# Side-chain changes at a nanobody interface with an HMA domain

A largely helical surface that mixes alanine, glycine and branched hydrocarbon side chains with glutamate, aspartate and lysine poses a double problem. A binder has to cover the nonpolar parts closely while leaving the neighbouring charges either paired or exposed to water. Here that surface belongs to an HMA domain-containing protein from a Bacteroidota bacterium, and the binder is a nanobody (VHH) of 115 residues. All structures and outcomes below are computed predictions, and none comes from a laboratory measurement.

Target sequence: MKNKIIIIALLFSGFTSAFTNKSFASVIGGKEKAVIQTSAMCGECQEKIEGAVKILDGIKSVDLNLDNKKLTVVFNPTLISLAQIKTAISAVGYDADEVKANGEAYNNLPKCCKKDGHE

Starting nanobody: QVQLVESGGALVQPGGSLRLSCAASGFTLRFGIVRWYRQAPGKEREWVAGMIVLNGVTSYEDSVKGRFTISRDDARNTVYLQMNSLKPEDTAVYYCNVNLLGPYWGQGTQVTVSS

Predicted structure:
């Protein structure tokens, strides 16, 4: 069973190129790739963030890089949105780009998963 | 002491229903990711369903979609798996787990679907 969706983009000269090139190229074949800045601090953070995202329908792959705290996600945009992915990360206590961690979930993280609060 | 206790397994006929419970003590499920797994005799343990408890987002293995529903009761620190339209291939020991890093697997609860 093939779930490929071909999106025909209408291109206008000039001002639409960046949107069209980024979005439609990423969606070809029923998948989209996004990079999300997270507040991950340690390996336990990685497993919790990746675990939350992996549970979502439509996720094809996740890879959190602890060096720069960026999560690379490949997903089917007809099944799940980037906003829903970010909300899932927030629900387990981590920032996801503009979406801030749920405060209660953050407060319940282990110490190694919290920001260095000396500042 | 941290515990996860599964319950509600029984012998049922094909087409029947059961509700399994996963009750936690010693920690709060609300901020976790709860997963249901099952293991049939001679097979590897397989994922069945999961929930991000705080926001209620759920996901299901394709073979159980539309038949199984995961839900929660925060006051009882418990997550449920409602299993409808049961089939013989659903026969297994069912386990719940919280977060991938947690080593907490109970003894499981046996579900048997047989004529």

Residues are numbered sequentially along each chain, not by an antibody numbering scheme. In the starting model, the binder's CDR1 loop forms a salt bridge from R30 to target E104, and F31 lies against target E104, A105 and N108. Binder I33 covers target G51, A52 and V92, while R35 hydrogen-bonds to the backbone of target G51. In CDR2, I52 rests on target A52, I55 and A88, L54 and N55 meet target A91, and S59 hydrogen-bonds to the target loop region at I55 and D57.

Each round mutates the running best and is compared with it, beginning with the starting design.

## Round 1: L54->S

With L54->S in CDR2, predicted binding is sharply reduced. The leucine lies against target A91 and N102, whereas the serine variant cannot be placed on the target with confidence. Serine is short and polar, so the likely cost is the loss of nonpolar cover over the methyl group of A91. L54 stays.

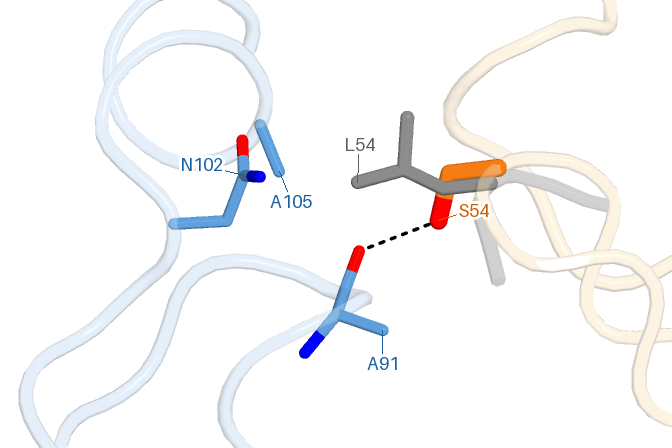
L54->S near target A91, N102 and A105, with the old side chain in gray, the new one in orange and target residues in blue. Throughout, dashed lines are the polar contacts of just the one model drawn; the discussion ignores those that don't recur across predictions.

## Round 2: I33->V

The CDR1 mutation I33->V leaves predicted binding essentially unchanged. Isoleucine touches target G51, A52 and V92, while valine, one carbon smaller, touches A52 and I55. Binder N55 also loses its contact with target A91. Either branched side chain appears to suit this nonpolar patch, and the starting design remains the running best.

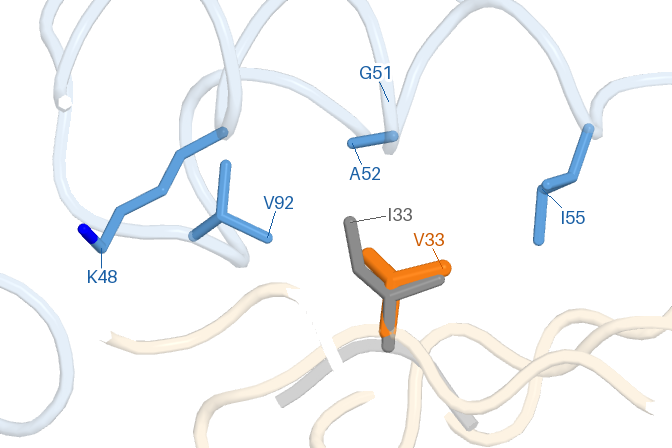
I33->V beside target G51, A52, I55 and V92.

## Round 3: F31->V and S59->A

The variant combining F31->V in CDR1 with S59->A in CDR2 is expected to be a much weaker binder. Before the change, F31 spans target E104, A105 and N108 and makes a backbone hydrogen bond to K48, while S59 bonds to the backbone of target I55 and to D57. Afterwards, no reliable bound arrangement emerges. Removing either the ring or the hydroxyl could be responsible, and this round cannot separate them. Both mutations are dropped.

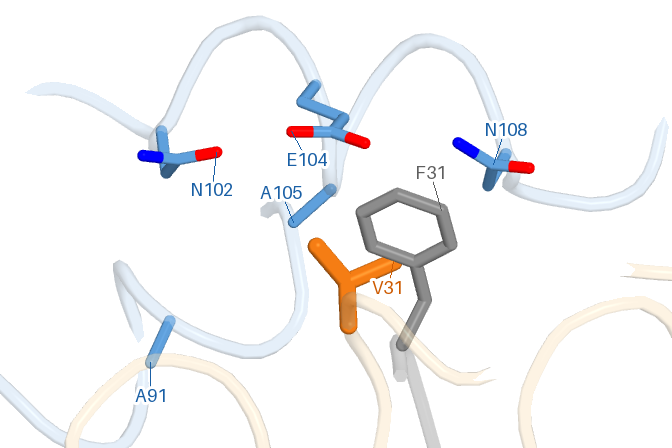
F31->V with target A91, N102, E104, A105 and N108.

## Round 4: L101->F

Predicted binding is about the same after L101->F in CDR3. The leucine only grazes target E44, and the phenylalanine makes no persistent contact with the target. The added ring seems to find nothing to cover, so the running best keeps L101.

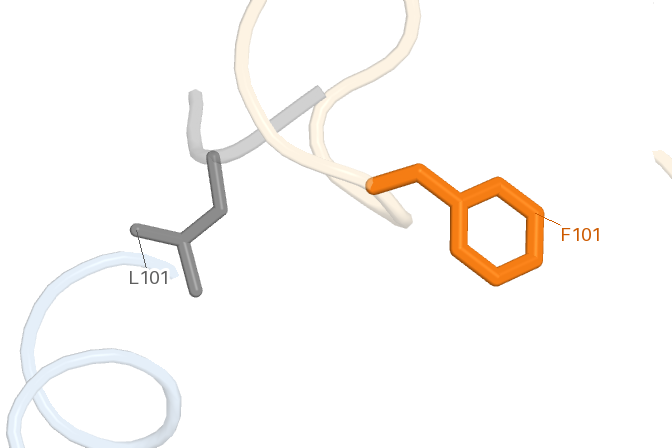
L101->F, with the old binder laid onto the new pose and no target residue close enough to be drawn.

## Round 5: G32->N

With G32->N in CDR1, the nanobody is predicted to bind more tightly. Glycine has no lasting target contact here, but asparagine forms a hydrogen bond to target K48. An amide oxygen is a good acceptor for a lysine ammonium group, and the gain plausibly comes from giving that charge a partner at a previously idle binder position. This variant becomes the running best.

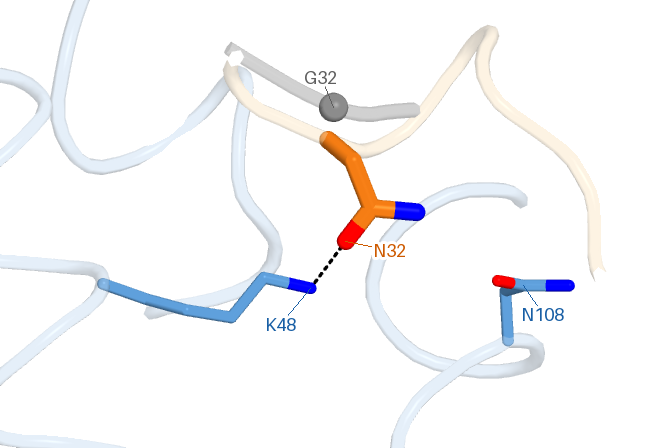
G32->N near target K48 and N108.

## Round 6: I33->V

Made alongside N32, I33->V again leaves predicted binding unchanged. In this background, isoleucine reaches target G51, A52, I55 and V92. Valine retains A52 and I55, and binder L101 loses its contact with target E44. The smaller footprint carries no evident cost, which suggests that A52 and I55 are the important part of the patch. I33 is kept.

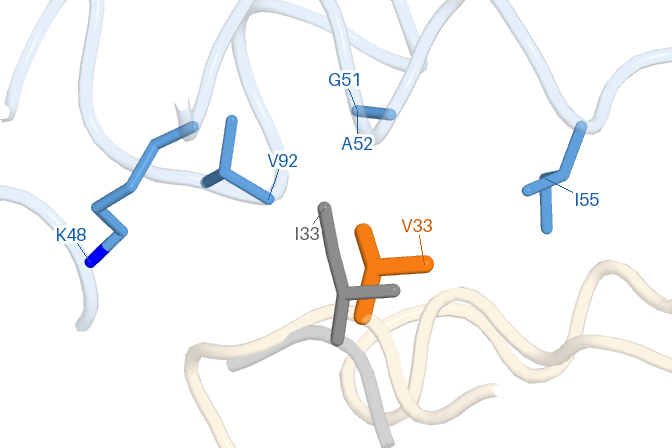
I33->V among target K48, G51, A52, I55 and V92.

## Round 7: F31->L

F31->L yields what is expected to be a weaker binder. Leucine still meets target E104 and N108, but the contact with A105 and the backbone hydrogen bond to K48 disappear, as does the contact between binder N55 and target A91. A flat ring probably covers this stretch of helix more fully than a branched aliphatic chain can. The mutation is not carried forward.

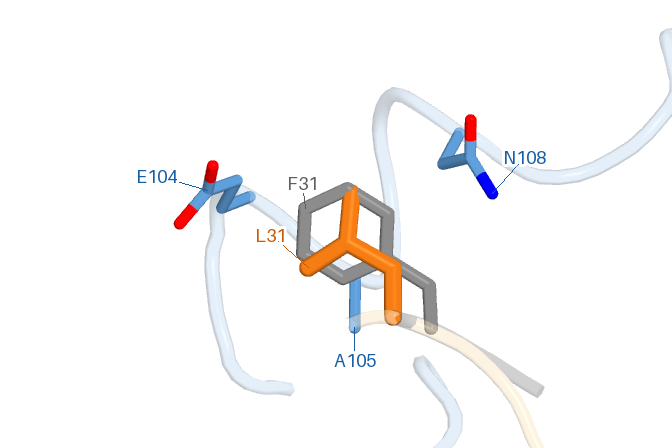
F31->L against target E104, A105 and N108.

## Round 8: F31->Y and N99->Y

When F31->Y in CDR1 is paired with N99->Y in CDR3, predicted binding is improved. Y31 preserves the ring contacts with target E104, A105 and N108, although the backbone hydrogen bond to K48 is no longer seen. At binder position 99, asparagine only brushes target E47, K48 and G51, whereas tyrosine lies against E44 and E47.

Tyrosine is a reasonable fit for such charged surroundings, because its ring can rest on the methylene groups of glutamate while its hydroxyl remains compatible with water. Neither mutation is tested alone, so the gain belongs to the pair. Both join N32 in the running best.

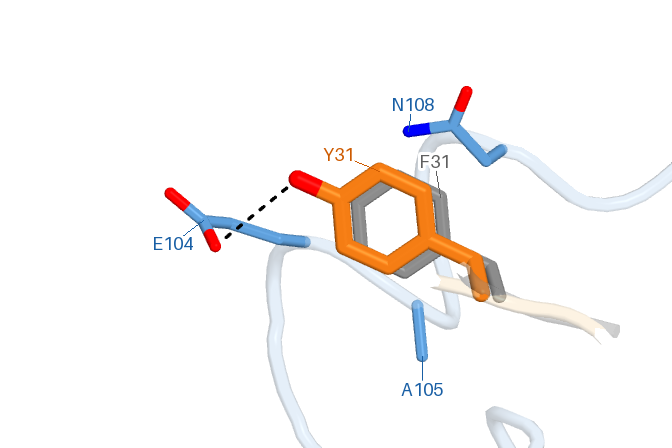
F31->Y against target E104, A105 and N108.

## Round 9: V57->P

The CDR2 mutation V57->P makes no clear difference to predicted binding. Valine sits at the fringe of target I55 and L56, and proline settles against L56. The loop evidently accommodates the more rigid residue, but the closer contact brings no apparent benefit. V57 is retained.

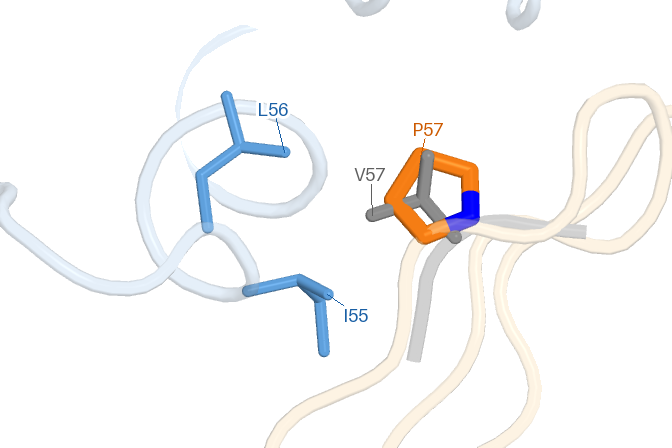
V57->P next to target I55 and L56.

## Round 10: Y31->L

After Y31->L, the nanobody is predicted to bind more weakly. Tyrosine covers target E104, A105 and N108, while leucine misses A105, just as in round 7. This time there is no backbone bond to K48 to lose, which strengthens the inference that the ring's coverage is what matters. Y31 stays.

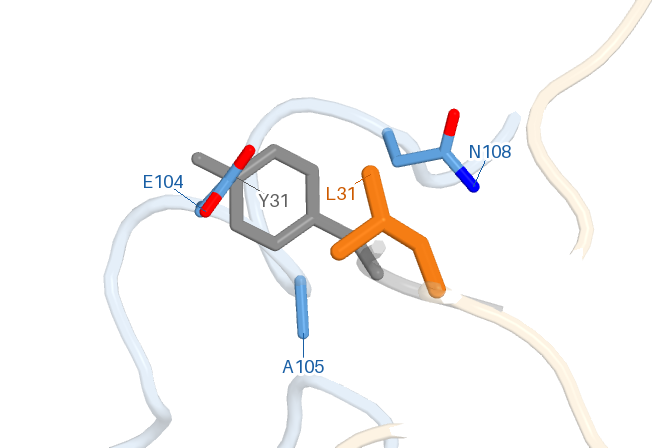
Y31->L beside target E104, A105 and N108.

## Round 11: S59->Y

S59->Y causes a large reduction in predicted binding. Serine sits against target I55 and hydrogen-bonds to its backbone, but with tyrosine the model finds no dependable way to dock the nanobody. Both residues carry a hydroxyl, yet tyrosine holds it much farther from the main chain, on a ring that may be too bulky for so close an approach. The running best keeps S59.

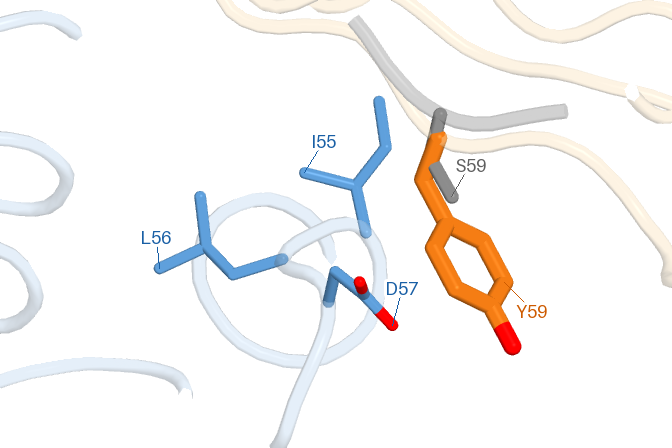
S59->Y near target I55, L56 and D57.

## Round 12: I33->R

The I33->R variant is expected to be a far weaker binder. Isoleucine occupies the patch formed by target G51, A52, I55 and V92, and with arginine the bound position becomes uncertain. A long, charged side chain probably cannot fit or stay hydrated in this nonpolar space, where the smaller valine is tolerated. The mutation is discarded.

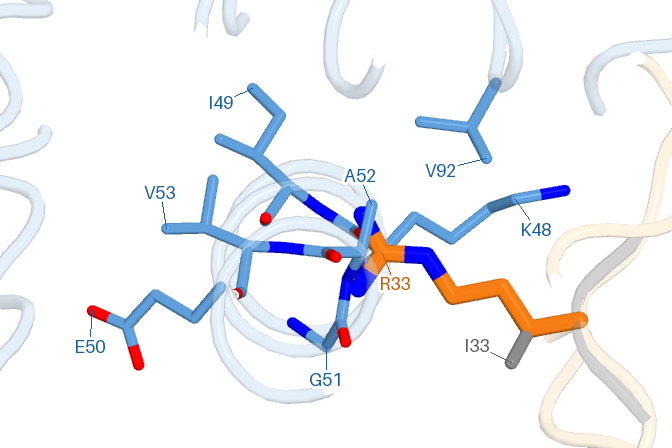
I33->R, with the variant laid onto the earlier design's pose near target K48, G51, A52 and V92.

## Round 13: S59->P

With S59->P, predicted binding is reduced. Proline touches target I55 and L56 but lacks serine's hydrogen bond to the I55 backbone. Binder I33 and I52 both lose contact with I55, and a new salt bridge from binder K65 to target D57 does not make up the difference. Together with round 11, this suggests that the position needs a small hydrogen-bond donor that lets neighbouring residues seat on I55. S59 is again retained.

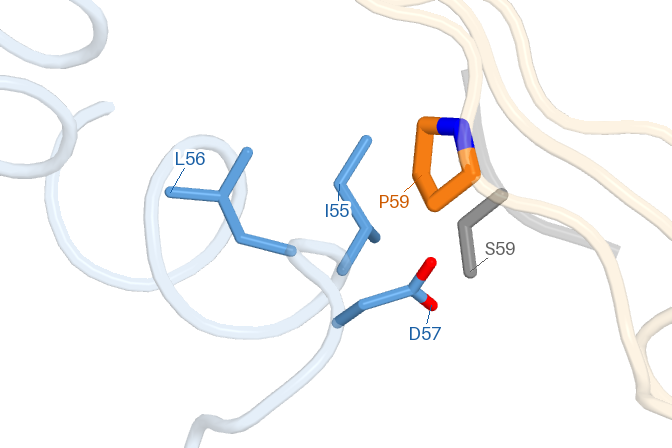
S59->P beside target I55, L56 and D57.

## Round 14: I33->V

In the background containing Y31, N32 and Y99, I33->V is predicted to make the nanobody bind more tightly. As before, valine keeps target A52 and I55 while giving up G51 and V92. Binder V57 now also rests on target L56.

The smaller side chain may let CDR2 settle closer, but the contacts do not fully explain the gain, since an L56 contact brings no benefit in round 9. The same mutation is neutral in rounds 2 and 6, so its advantage may depend on the surrounding sequence. V33 enters the running best.

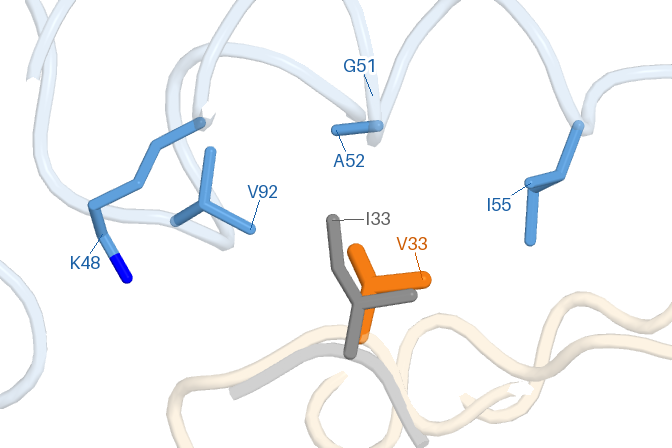
I33->V with target G51, A52, I55 and V92.

## Round 15: G50->M

Predicted binding is greatly reduced by G50->M in CDR2. Glycine lies just within reach of target I55, and the methionine variant has no well-defined position on the target. Although methionine is chemically compatible with isoleucine, it may fill the space that I55 needs or disturb the nanobody's own packing. G50 stays.

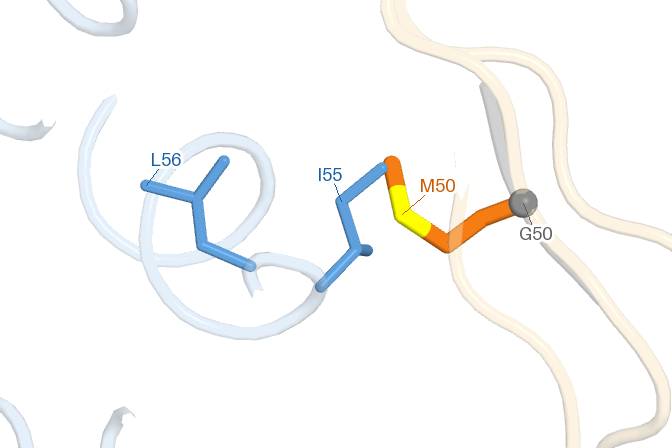
G50->M, with the variant laid onto the earlier design's pose near target I55 and L56.

## Round 16: Y99->L and L100->F

Together, the CDR3 mutations Y99->L and L100->F give what is expected to be a much weaker binder. Y99 lies across target E44, E47 and K48, whereas L99 only skims E47. Binder position 100 moves from marginal contact with target E44 and K48 to resting on K48 and P110, and Y31 gains a backbone hydrogen bond to K48.

These new contacts do not rescue the variant. Loss of the tyrosine's coverage is a plausible cause, but the phenylalanine could also displace the loop, and the effects are not separated. Neither mutation is kept.

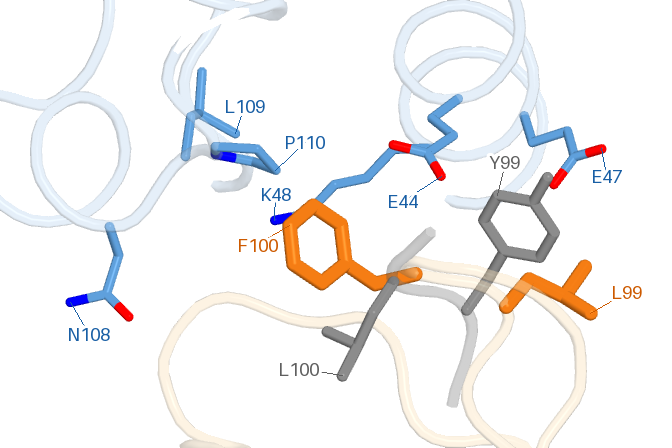
Y99->L and L100->F near target E44, E47, K48 and P110.

## Round 17: Y31->L

Repeated with V33 in place, Y31->L once more reduces predicted binding. In this running best, tyrosine hydrogen-bonds to target E104 as well as covering E104, A105 and N108. Leucine loses that bond and the A105 contact, and binder V57 parts from target L56. A salt bridge from binder R30 to E104 appears but does not compensate. Missing A105 is common to every leucine variant at this position, and Y31 is retained.

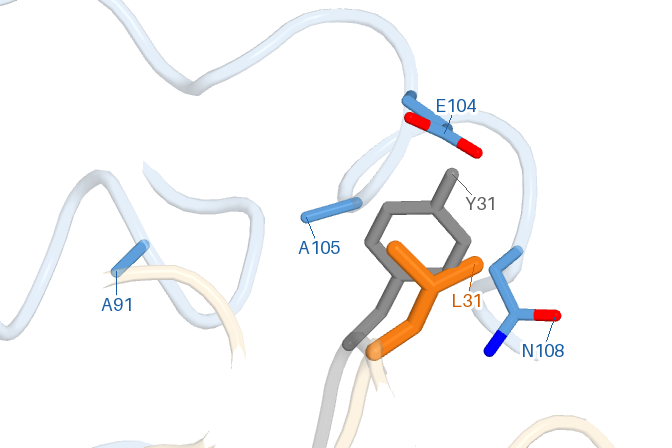
Y31->L with target A91, E104, A105 and N108.

## Round 18: L29->V

L29->V in CDR1 leaves predicted binding effectively unchanged. Neither leucine nor valine maintains contact with the target, consistent with a conservative change outside the interface. The running best keeps L29.

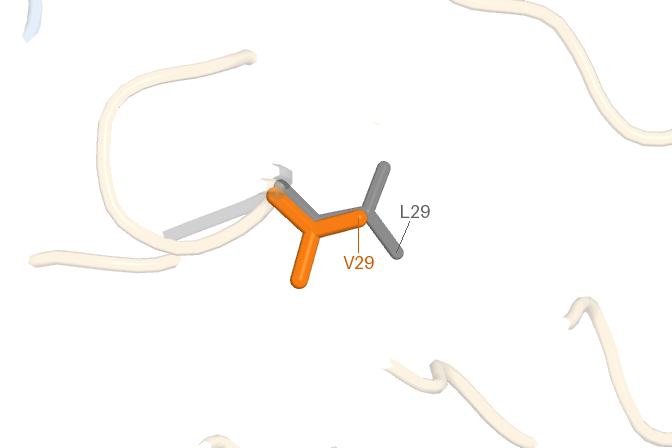
L29->V, with no target residue close enough to be drawn.

## The resulting design

The overall best is the round 14 design, which carries F31->Y, G32->N, I33->V and N99->Y. It is predicted to bind much more tightly than the starting nanobody, and its interface is modelled with confidence.

Final nanobody: QVQLVESGGALVQPGGSLRLSCAASGFTLRYNVVRWYRQAPGKEREWVAGMIVLNGVTSYEDSVKGRFTISRDDARNTVYLQMNSLKPEDTAVYYCNVYLLGPYWGQGTQVTVSS

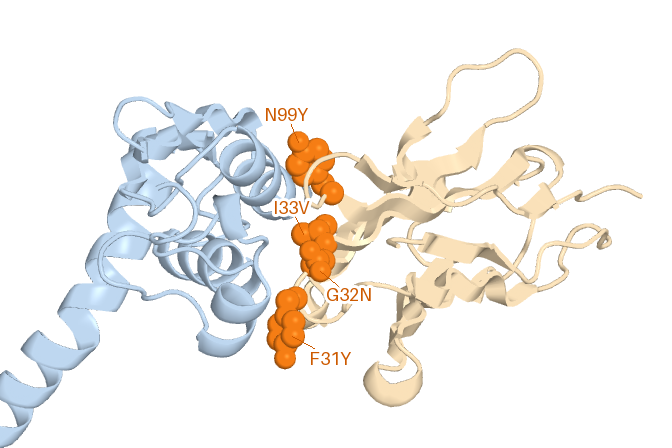
The whole final complex, with the target in pale blue, the binder in pale orange and the side chains that differ from the start as orange spheres.

## What the predictions favor against this target

On the nonpolar part of the site, the predictions favor compact hydrocarbon side chains. Binder V33 and I52 cover target A52 and I55, L54 covers target A91 and N102, and V57 meets target L56. Arginine at binder position 33, serine at 54 and methionine in place of G50 are all strongly disfavored.

Among the charged target residues, the favored design uses aromatic rings. Binder position 31 does best with a ring spanning target E104, A105 and N108, and leucine consistently falls short there. Y99 covers target E44, E47 and K48, although its support comes only from paired mutations. Beside it, L101 touches target E44 and P110, and enlarging it to phenylalanine offers no predicted gain.

Specific polar contacts complete the interface. Binder N32 pairs with target K48, and R35, which is never mutated, bonds to the backbone of target G51. S59 bonds to the backbone of target I55 and to D57, and the predictions favor keeping this small hydroxyl side chain and avoiding tyrosine or proline in its place.